# Fitting a nanobody to a DUF3515 family protein

How can a binder grip a surface whose chemical handles are largely backbone groups and nonpolar side chains? Backbone needs precisely placed hydrogen-bond partners, while proline, leucine and valine reward a close fit. This site on an actinomycete DUF3515 family protein poses both problems.

Target sequence: MSASLALAGCGAHGISVTLPDEAGSPACQSLTGLWPSTVGGFPARTVEPDSPAARAWGDPAIIAICGYPPPPPSTLECLSVNGVDWVVQPRSNGVQFTTYGRSPALDVLVPSAYAPEPLLLPAFSTVGAALPTTGRACS

Starting nanobody: QVQLVETGGGLVQPGGSLRLSCTASGFTESFLFMTWYRQAPGKQRELVAVISNVGGRKNYTDSVRGRFTISRDNTKNMVYLQMNSLKPEDTAVYYCNVGSNRSWGQGTQVTVSS

Every structure and change in binding described here is predicted, not measured. Numbering is sequential along each chain, without an antibody scheme. Each mutant is built on, and compared with, the best nanobody so far, called the incumbent.

## Serine in place of Gly99

Gly99, in the binding loop CDR3, forms a backbone-to-backbone hydrogen bond with target Cys78. Does serine leave binding better or worse?

Far worse, in the prediction. The mutant has no reliable docked position, which suggests that this close approach leaves little room for a side chain.

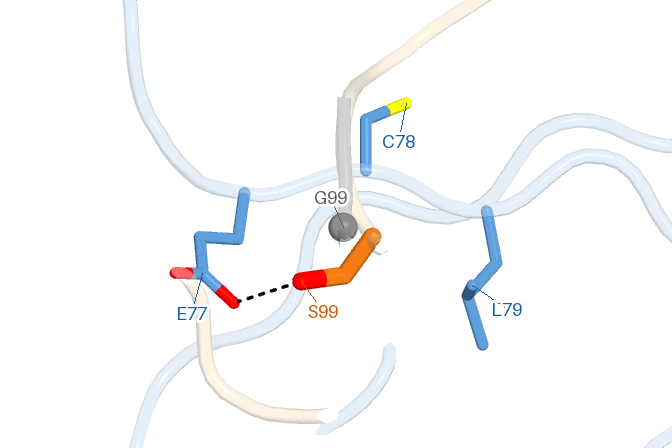
Serine (orange) in place of Gly99 (gray), with target Glu77, Cys78 and Leu79 (blue). Throughout, dashed lines are the polar contacts of just the one model drawn; a bond that most other predictions lack is treated as absent in the text.

## Leucine in place of Phe33

In CDR1, Phe33 rests against target Pro116 and Pro118, and its backbone hydrogen-bonds to Glu77. Does leucine weaken or strengthen binding?

It greatly weakens predicted binding, and no dependable complex emerges. Leucine probably cannot match the flat face that an aromatic ring offers to prolines.

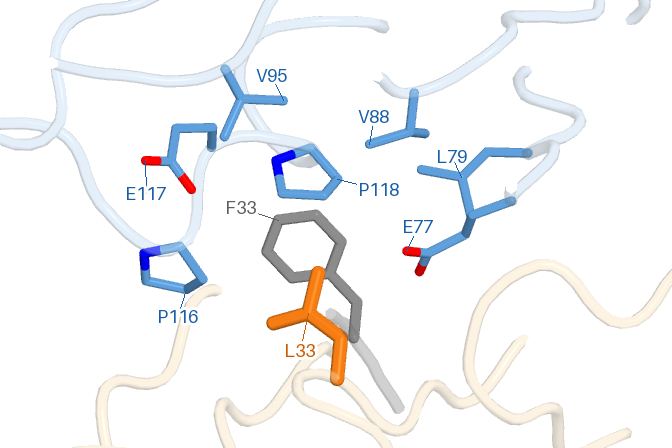
Leucine in place of Phe33, overlaid on the incumbent's pose, with target Glu77, Pro116 and Pro118.

## Leucine in place of Ser30, glycine in place of Ser52

Ser30 in CDR1 makes no lasting contact, and Ser52 in CDR2 grazes target Pro116. Is the pair beneficial, detrimental or neutral?

Highly detrimental, as modelled, with placement left uncertain. Such sparse contacts do not explain the loss, and neither mutation can be blamed alone.

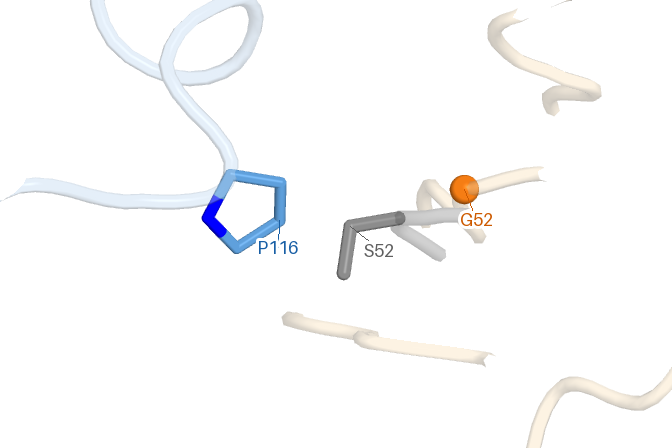
Glycine in place of Ser52, with target Pro116.

## Threonine in place of Ser52, isoleucine in place of Arg102

Ser52 grazes target Pro116, while Arg102 in CDR3 brushes target Thr75, Cys138 and Ser139. How does this pair look for binding?

Unremarkable: predicted binding is about unchanged, and the incumbent stays. Threonine settles against target Pro116 as binder Phe33 loses that contact, perhaps an even trade. Isoleucine only skims target Ser139.

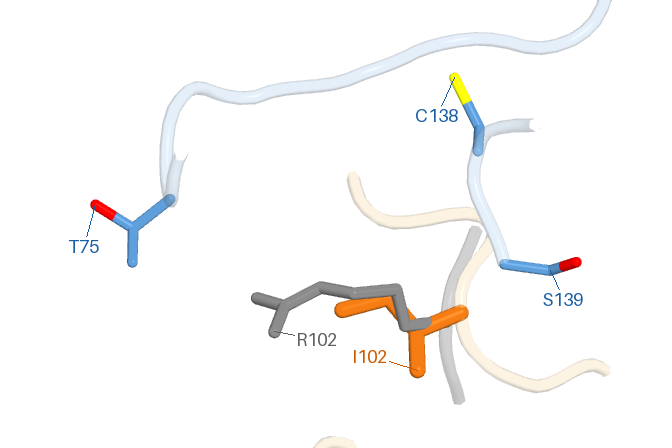
Isoleucine in place of Arg102, with target Thr75, Cys138 and Ser139.

## Aspartate in place of Gly55

Gly55 in CDR2 has no persistent contact with the target. Where should the aspartate mutant rank?

Above the incumbent in predicted binding, so it is carried forward. Asp55 also stays clear of the target, but binder Arg57 gains a hydrogen bond to the backbone of target Ser112. Replacing flexible glycine may help indirectly by steadying the loop.

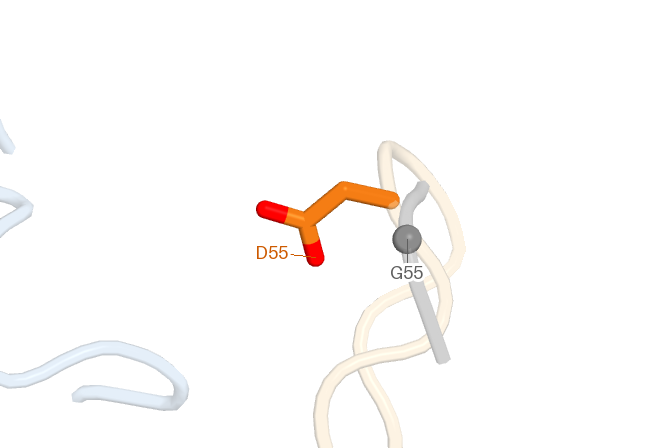
Aspartate in place of Gly55, with no target residue near enough to draw.

## Isoleucine in place of Arg57

Arg57 in CDR2 hydrogen-bonds to the target backbone at Ser112, Ala113 and Ala115, and leans on Ala115. Is binding better or worse with isoleucine?

Much worse, by prediction, with no convincing placement. Isoleucine's short, nonpolar side chain cannot donate hydrogen bonds to backbone carbonyls, a likely cause.

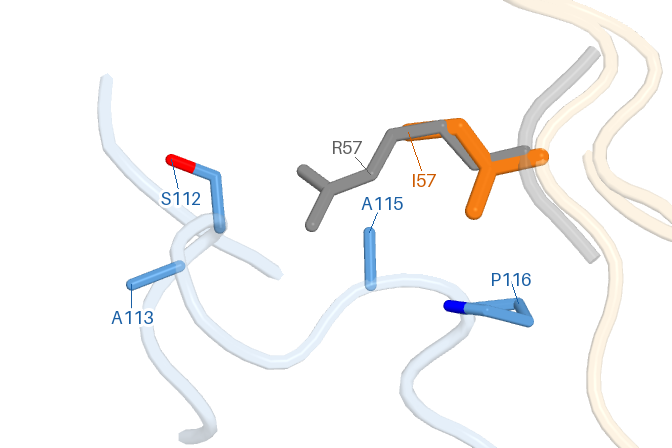
Isoleucine in place of Arg57, with target Ser112, Ala113 and Ala115.

## Leucine in place of Gly99

Gly99 still pairs with the backbone of target Cys78. Does leucine weaken or strengthen binding?

It sharply weakens computed binding, and the docking becomes unreliable. Since small, polar serine and bulky, nonpolar leucine both fare badly, the trouble is probably having a side chain at all.

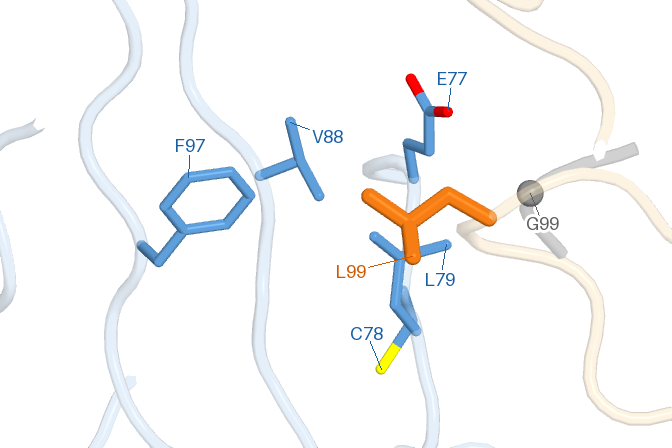
Leucine in place of Gly99, overlaid on the incumbent's pose, with target Cys78, Leu79 and Phe97.

## Tyrosine in place of Phe33

Phe33 meets target Pro116 and Pro118 and bonds through its backbone to Glu77. Is adding a hydroxyl beneficial, detrimental or neutral?

Strongly beneficial in the prediction, and this mutant becomes the incumbent. Tyr33 keeps those contacts, reaches target Leu79 and hydrogen-bonds to target Glu117. Binder Leu32 and Arg102 also gain packing against target Val95 and Thr75, respectively. Tyrosine seems to preserve the ring's fit while supplying a polar partner for the glutamate.

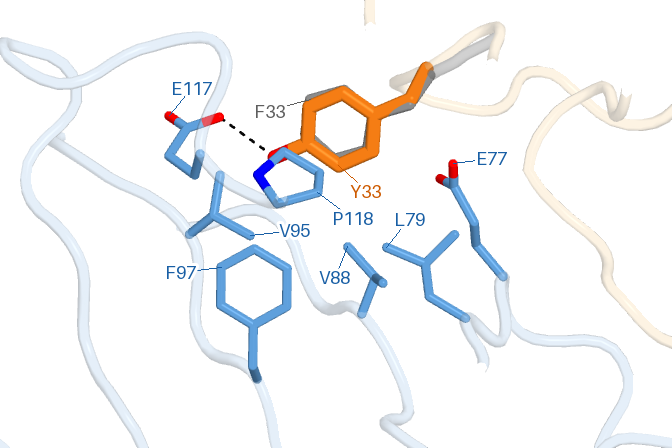
Tyrosine in place of Phe33, with target Leu79, Glu117 and Pro118.

## Glycine in place of Asp55

Asp55 has no lasting target contact. How does a return to glycine look?

Poor: predicted binding deteriorates, so aspartate stays. Glycine likewise makes no stable contact, and binder Arg102 loses its packing against target Cys78. Direct contacts offer no explanation, though both comparisons fit an indirect benefit from aspartate.

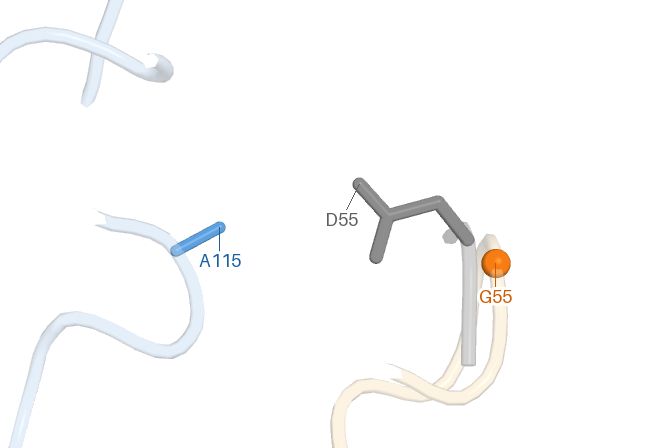
Glycine in place of Asp55, with target Ala115.

## Histidine in place of Leu32, valine in place of Ser52

Leu32 in CDR1 lies against target Pro90 and Val95, with a backbone hydrogen bond to Glu77. Ser52 grazes target Pro116. Where should this mutant rank?

Below the incumbent, as computed. His32 retains target Glu77 and Pro90 but loses Val95. Val52 presses against target Pro116, while binder Tyr33, Arg57 and Arg102 lose packing with target Pro116, Ala115 and Cys78, respectively. Histidine may suit the nonpolar patch less well, or valine may displace its neighbors.

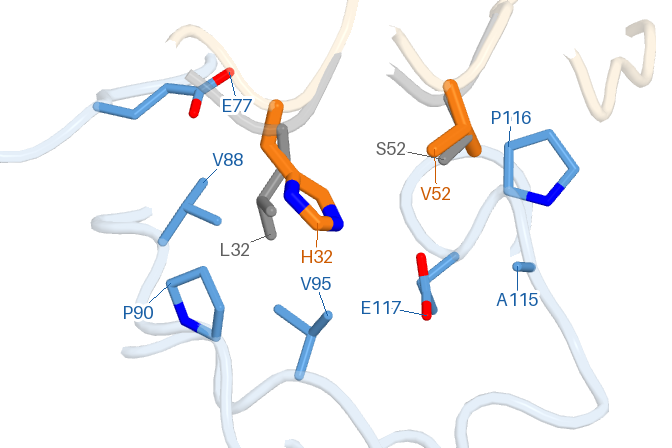
Histidine and valine in place of Leu32 and Ser52, with target Pro90, Val95 and Pro116.

## Leucine in place of Val50

Val50 in CDR2 nestles against target Pro116, Pro118 and Leu119. Does leucine leave binding better or worse?

Far worse, according to the prediction, which finds no trustworthy arrangement. Both residues are hydrophobic, so leucine's extra length or different branching probably spoils a snug fit.

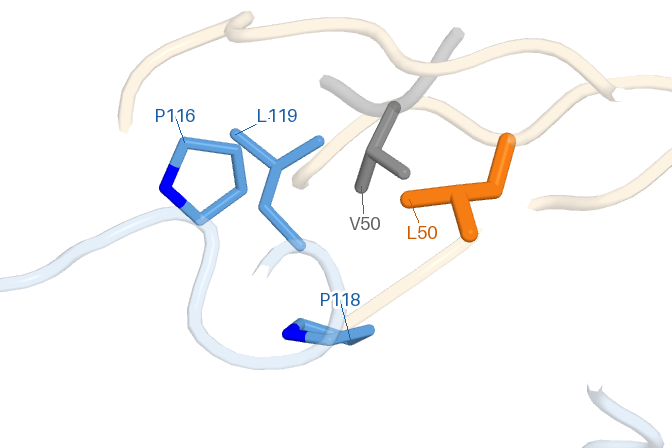
Leucine in place of Val50, with target Pro116, Pro118 and Leu119.

## Alanine in place of Asn101, glycine in place of Arg102

In CDR3, Asn101 touches target Leu79 and Ser80, and its backbone hydrogen-bonds to Cys78 and Ser139. Arg102 now bonds to the target backbone at Ser74 and Leu76 and contacts Thr75, Cys78 and Cys138. Does trimming both weaken or strengthen binding?

It strengthens predicted binding, and both mutations are kept. Ala101 retains the bond to target Cys78 and fits against Cys78, Leu79 and Ser80, while Gly102 only brushes target Cys138 and Ser139. Binder Phe31 gains contact with target Leu76, and binder Gln44 with target Asn82. A slimmer loop may seat better, though neither mutation earns sole credit.

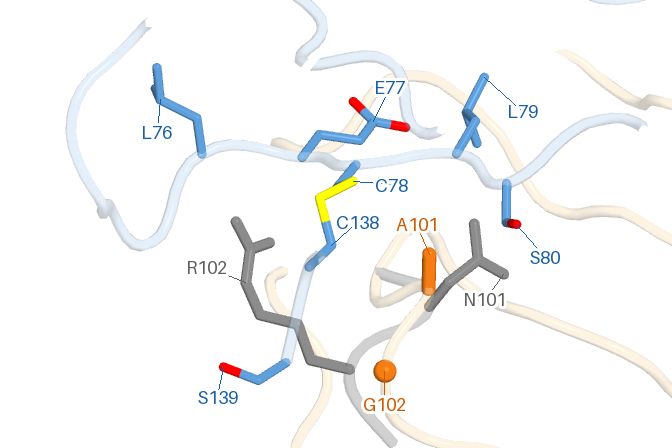
Alanine and glycine in place of Asn101 and Arg102, with target Cys78, Leu79, Ser80 and Cys138.

## Methionine in place of Arg57, tryptophan in place of Asn59

Arg57 touches target Ala115 and bonds to its backbone. Asn59, also in CDR2, contacts target Pro116 and Leu119. Is the pair beneficial, detrimental or neutral?

Severely detrimental, as modelled, with no credible docking. Losing arginine's hydrogen bonding could explain it, as with isoleucine, but tryptophan's bulk may also contribute.

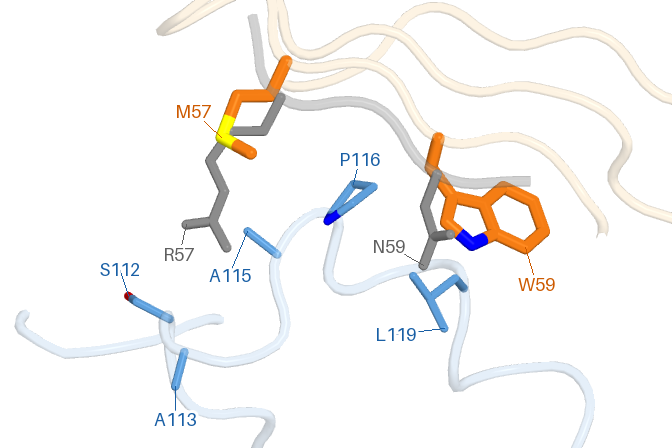
Methionine and tryptophan in place of Arg57 and Asn59, with target Ala115, Pro116 and Leu119.

## Glutamate in place of Ser52, glycine in place of Ala101

Ser52 grazes target Pro116. Ala101 bonds to the backbone of target Cys78 and lies along Cys78, Leu79 and Ser80. How does this pair look?

Unremarkable, with predicted binding about level, so the incumbent remains. Glu52 meets target Pro116 but approaches the like charge of Glu117. Gly101 keeps only the backbone bond, and binder Arg57 loses its packing against target Ala115. Gains and losses may cancel, or each may be small.

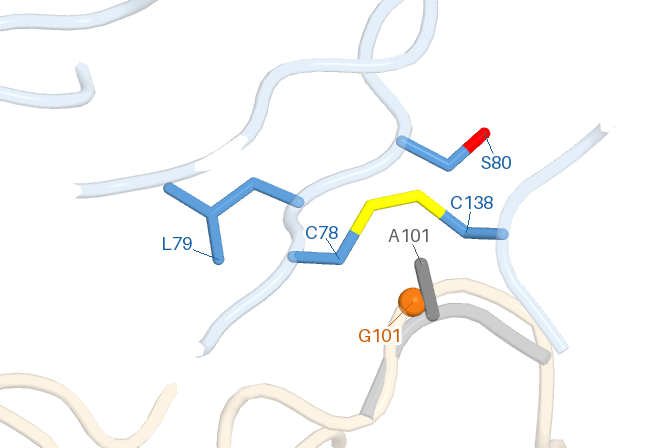
Glycine in place of Ala101, with target Cys78, Leu79 and Ser80.

## Alanine in place of Tyr33

Tyr33 contacts target Leu79, Phe97, Pro116 and Pro118, and hydrogen-bonds to Glu117 and, through its backbone, Glu77. Where should the alanine mutant rank?

Far below the incumbent in predicted binding, without a reliable position on the target. A methyl group presumably leaves the ring's space empty, and it cannot replace the hydroxyl.

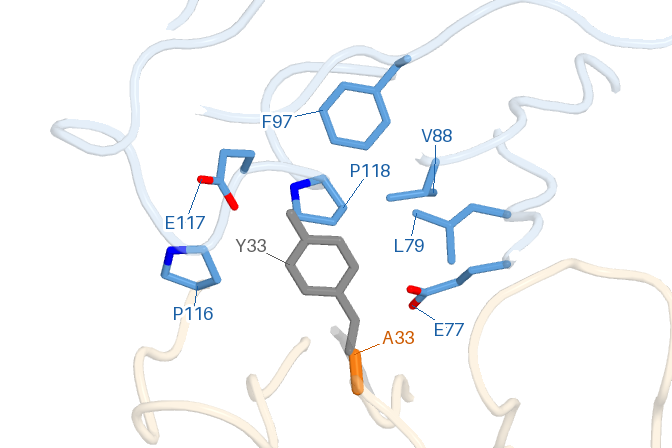
Alanine in place of Tyr33, overlaid on the incumbent's pose, with target Leu79, Phe97, Glu117 and Pro118.

## Leucine in place of Gly102

Gly102 lightly brushes target Cys138 and Ser139. Is binding better or worse with leucine?

Far worse, as computed. Leucine merely skims target Cys138, so contacts explain little. Glycine may permit a loop shape that larger residues resist, which would also fit the earlier tie when isoleucine replaces arginine in a double mutant.

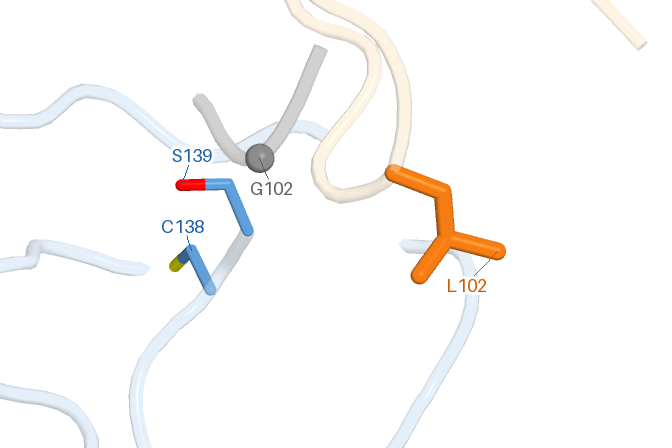
Leucine in place of Gly102, with target Cys138 and Ser139.

## What this target wants from a binder

The best design overall carries Tyr33, Asp55, Ala101 and Gly102. Its interface is confidently modelled, and its predicted binding is far better than the starting nanobody's.

Final sequence: QVQLVETGGGLVQPGGSLRLSCTASGFTESFLYMTWYRQAPGKQRELVAVISNVDGRKNYTDSVRGRFTISRDNTKNMVYLQMNSLKPEDTAVYYCNVGSAGSWGQGTQVTVSS

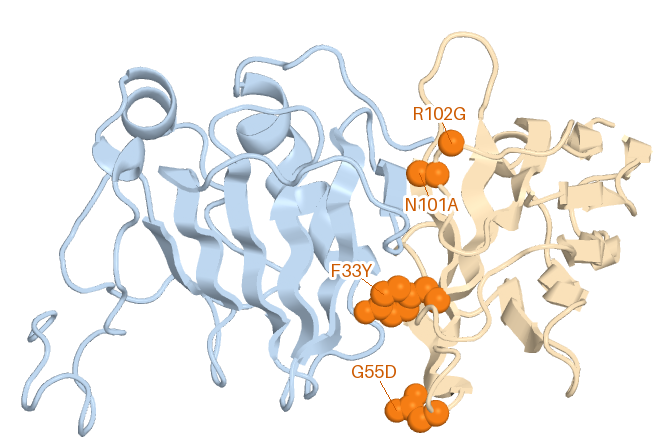
The final complex, with the target pale blue, the binder pale orange and side chains that differ from the start as orange spheres.

Against the target's nonpolar surface, the predictions favor tyrosine at binder position 33, with its ring among hydrophobic residues and a hydrogen bond to target Glu117. Compact Val50 suits the target patch of Pro116, Pro118 and Leu119, which binder Leu47 and Asn59 help cover. Binder Leu32 covers target Pro90 and Val95.

Along the target's backbone, they favor Arg57 as a donor to target Ala115 and a slim CDR3 beside target Cys78: glycine at 99 and 102, and probably a small residue at 101. Framework Tyr37 bonds to the backbone of target Ser80, though its importance is untested. Aspartate is preferred to glycine at binder position 55, apparently for indirect reasons.

The predictions argue against adding a side chain at binder position 99, adding bulk at 50 or 102, removing the ring at 33 or making 57 nonpolar. Closer contact from position 52, tried only alongside other mutations, brings no predicted gain.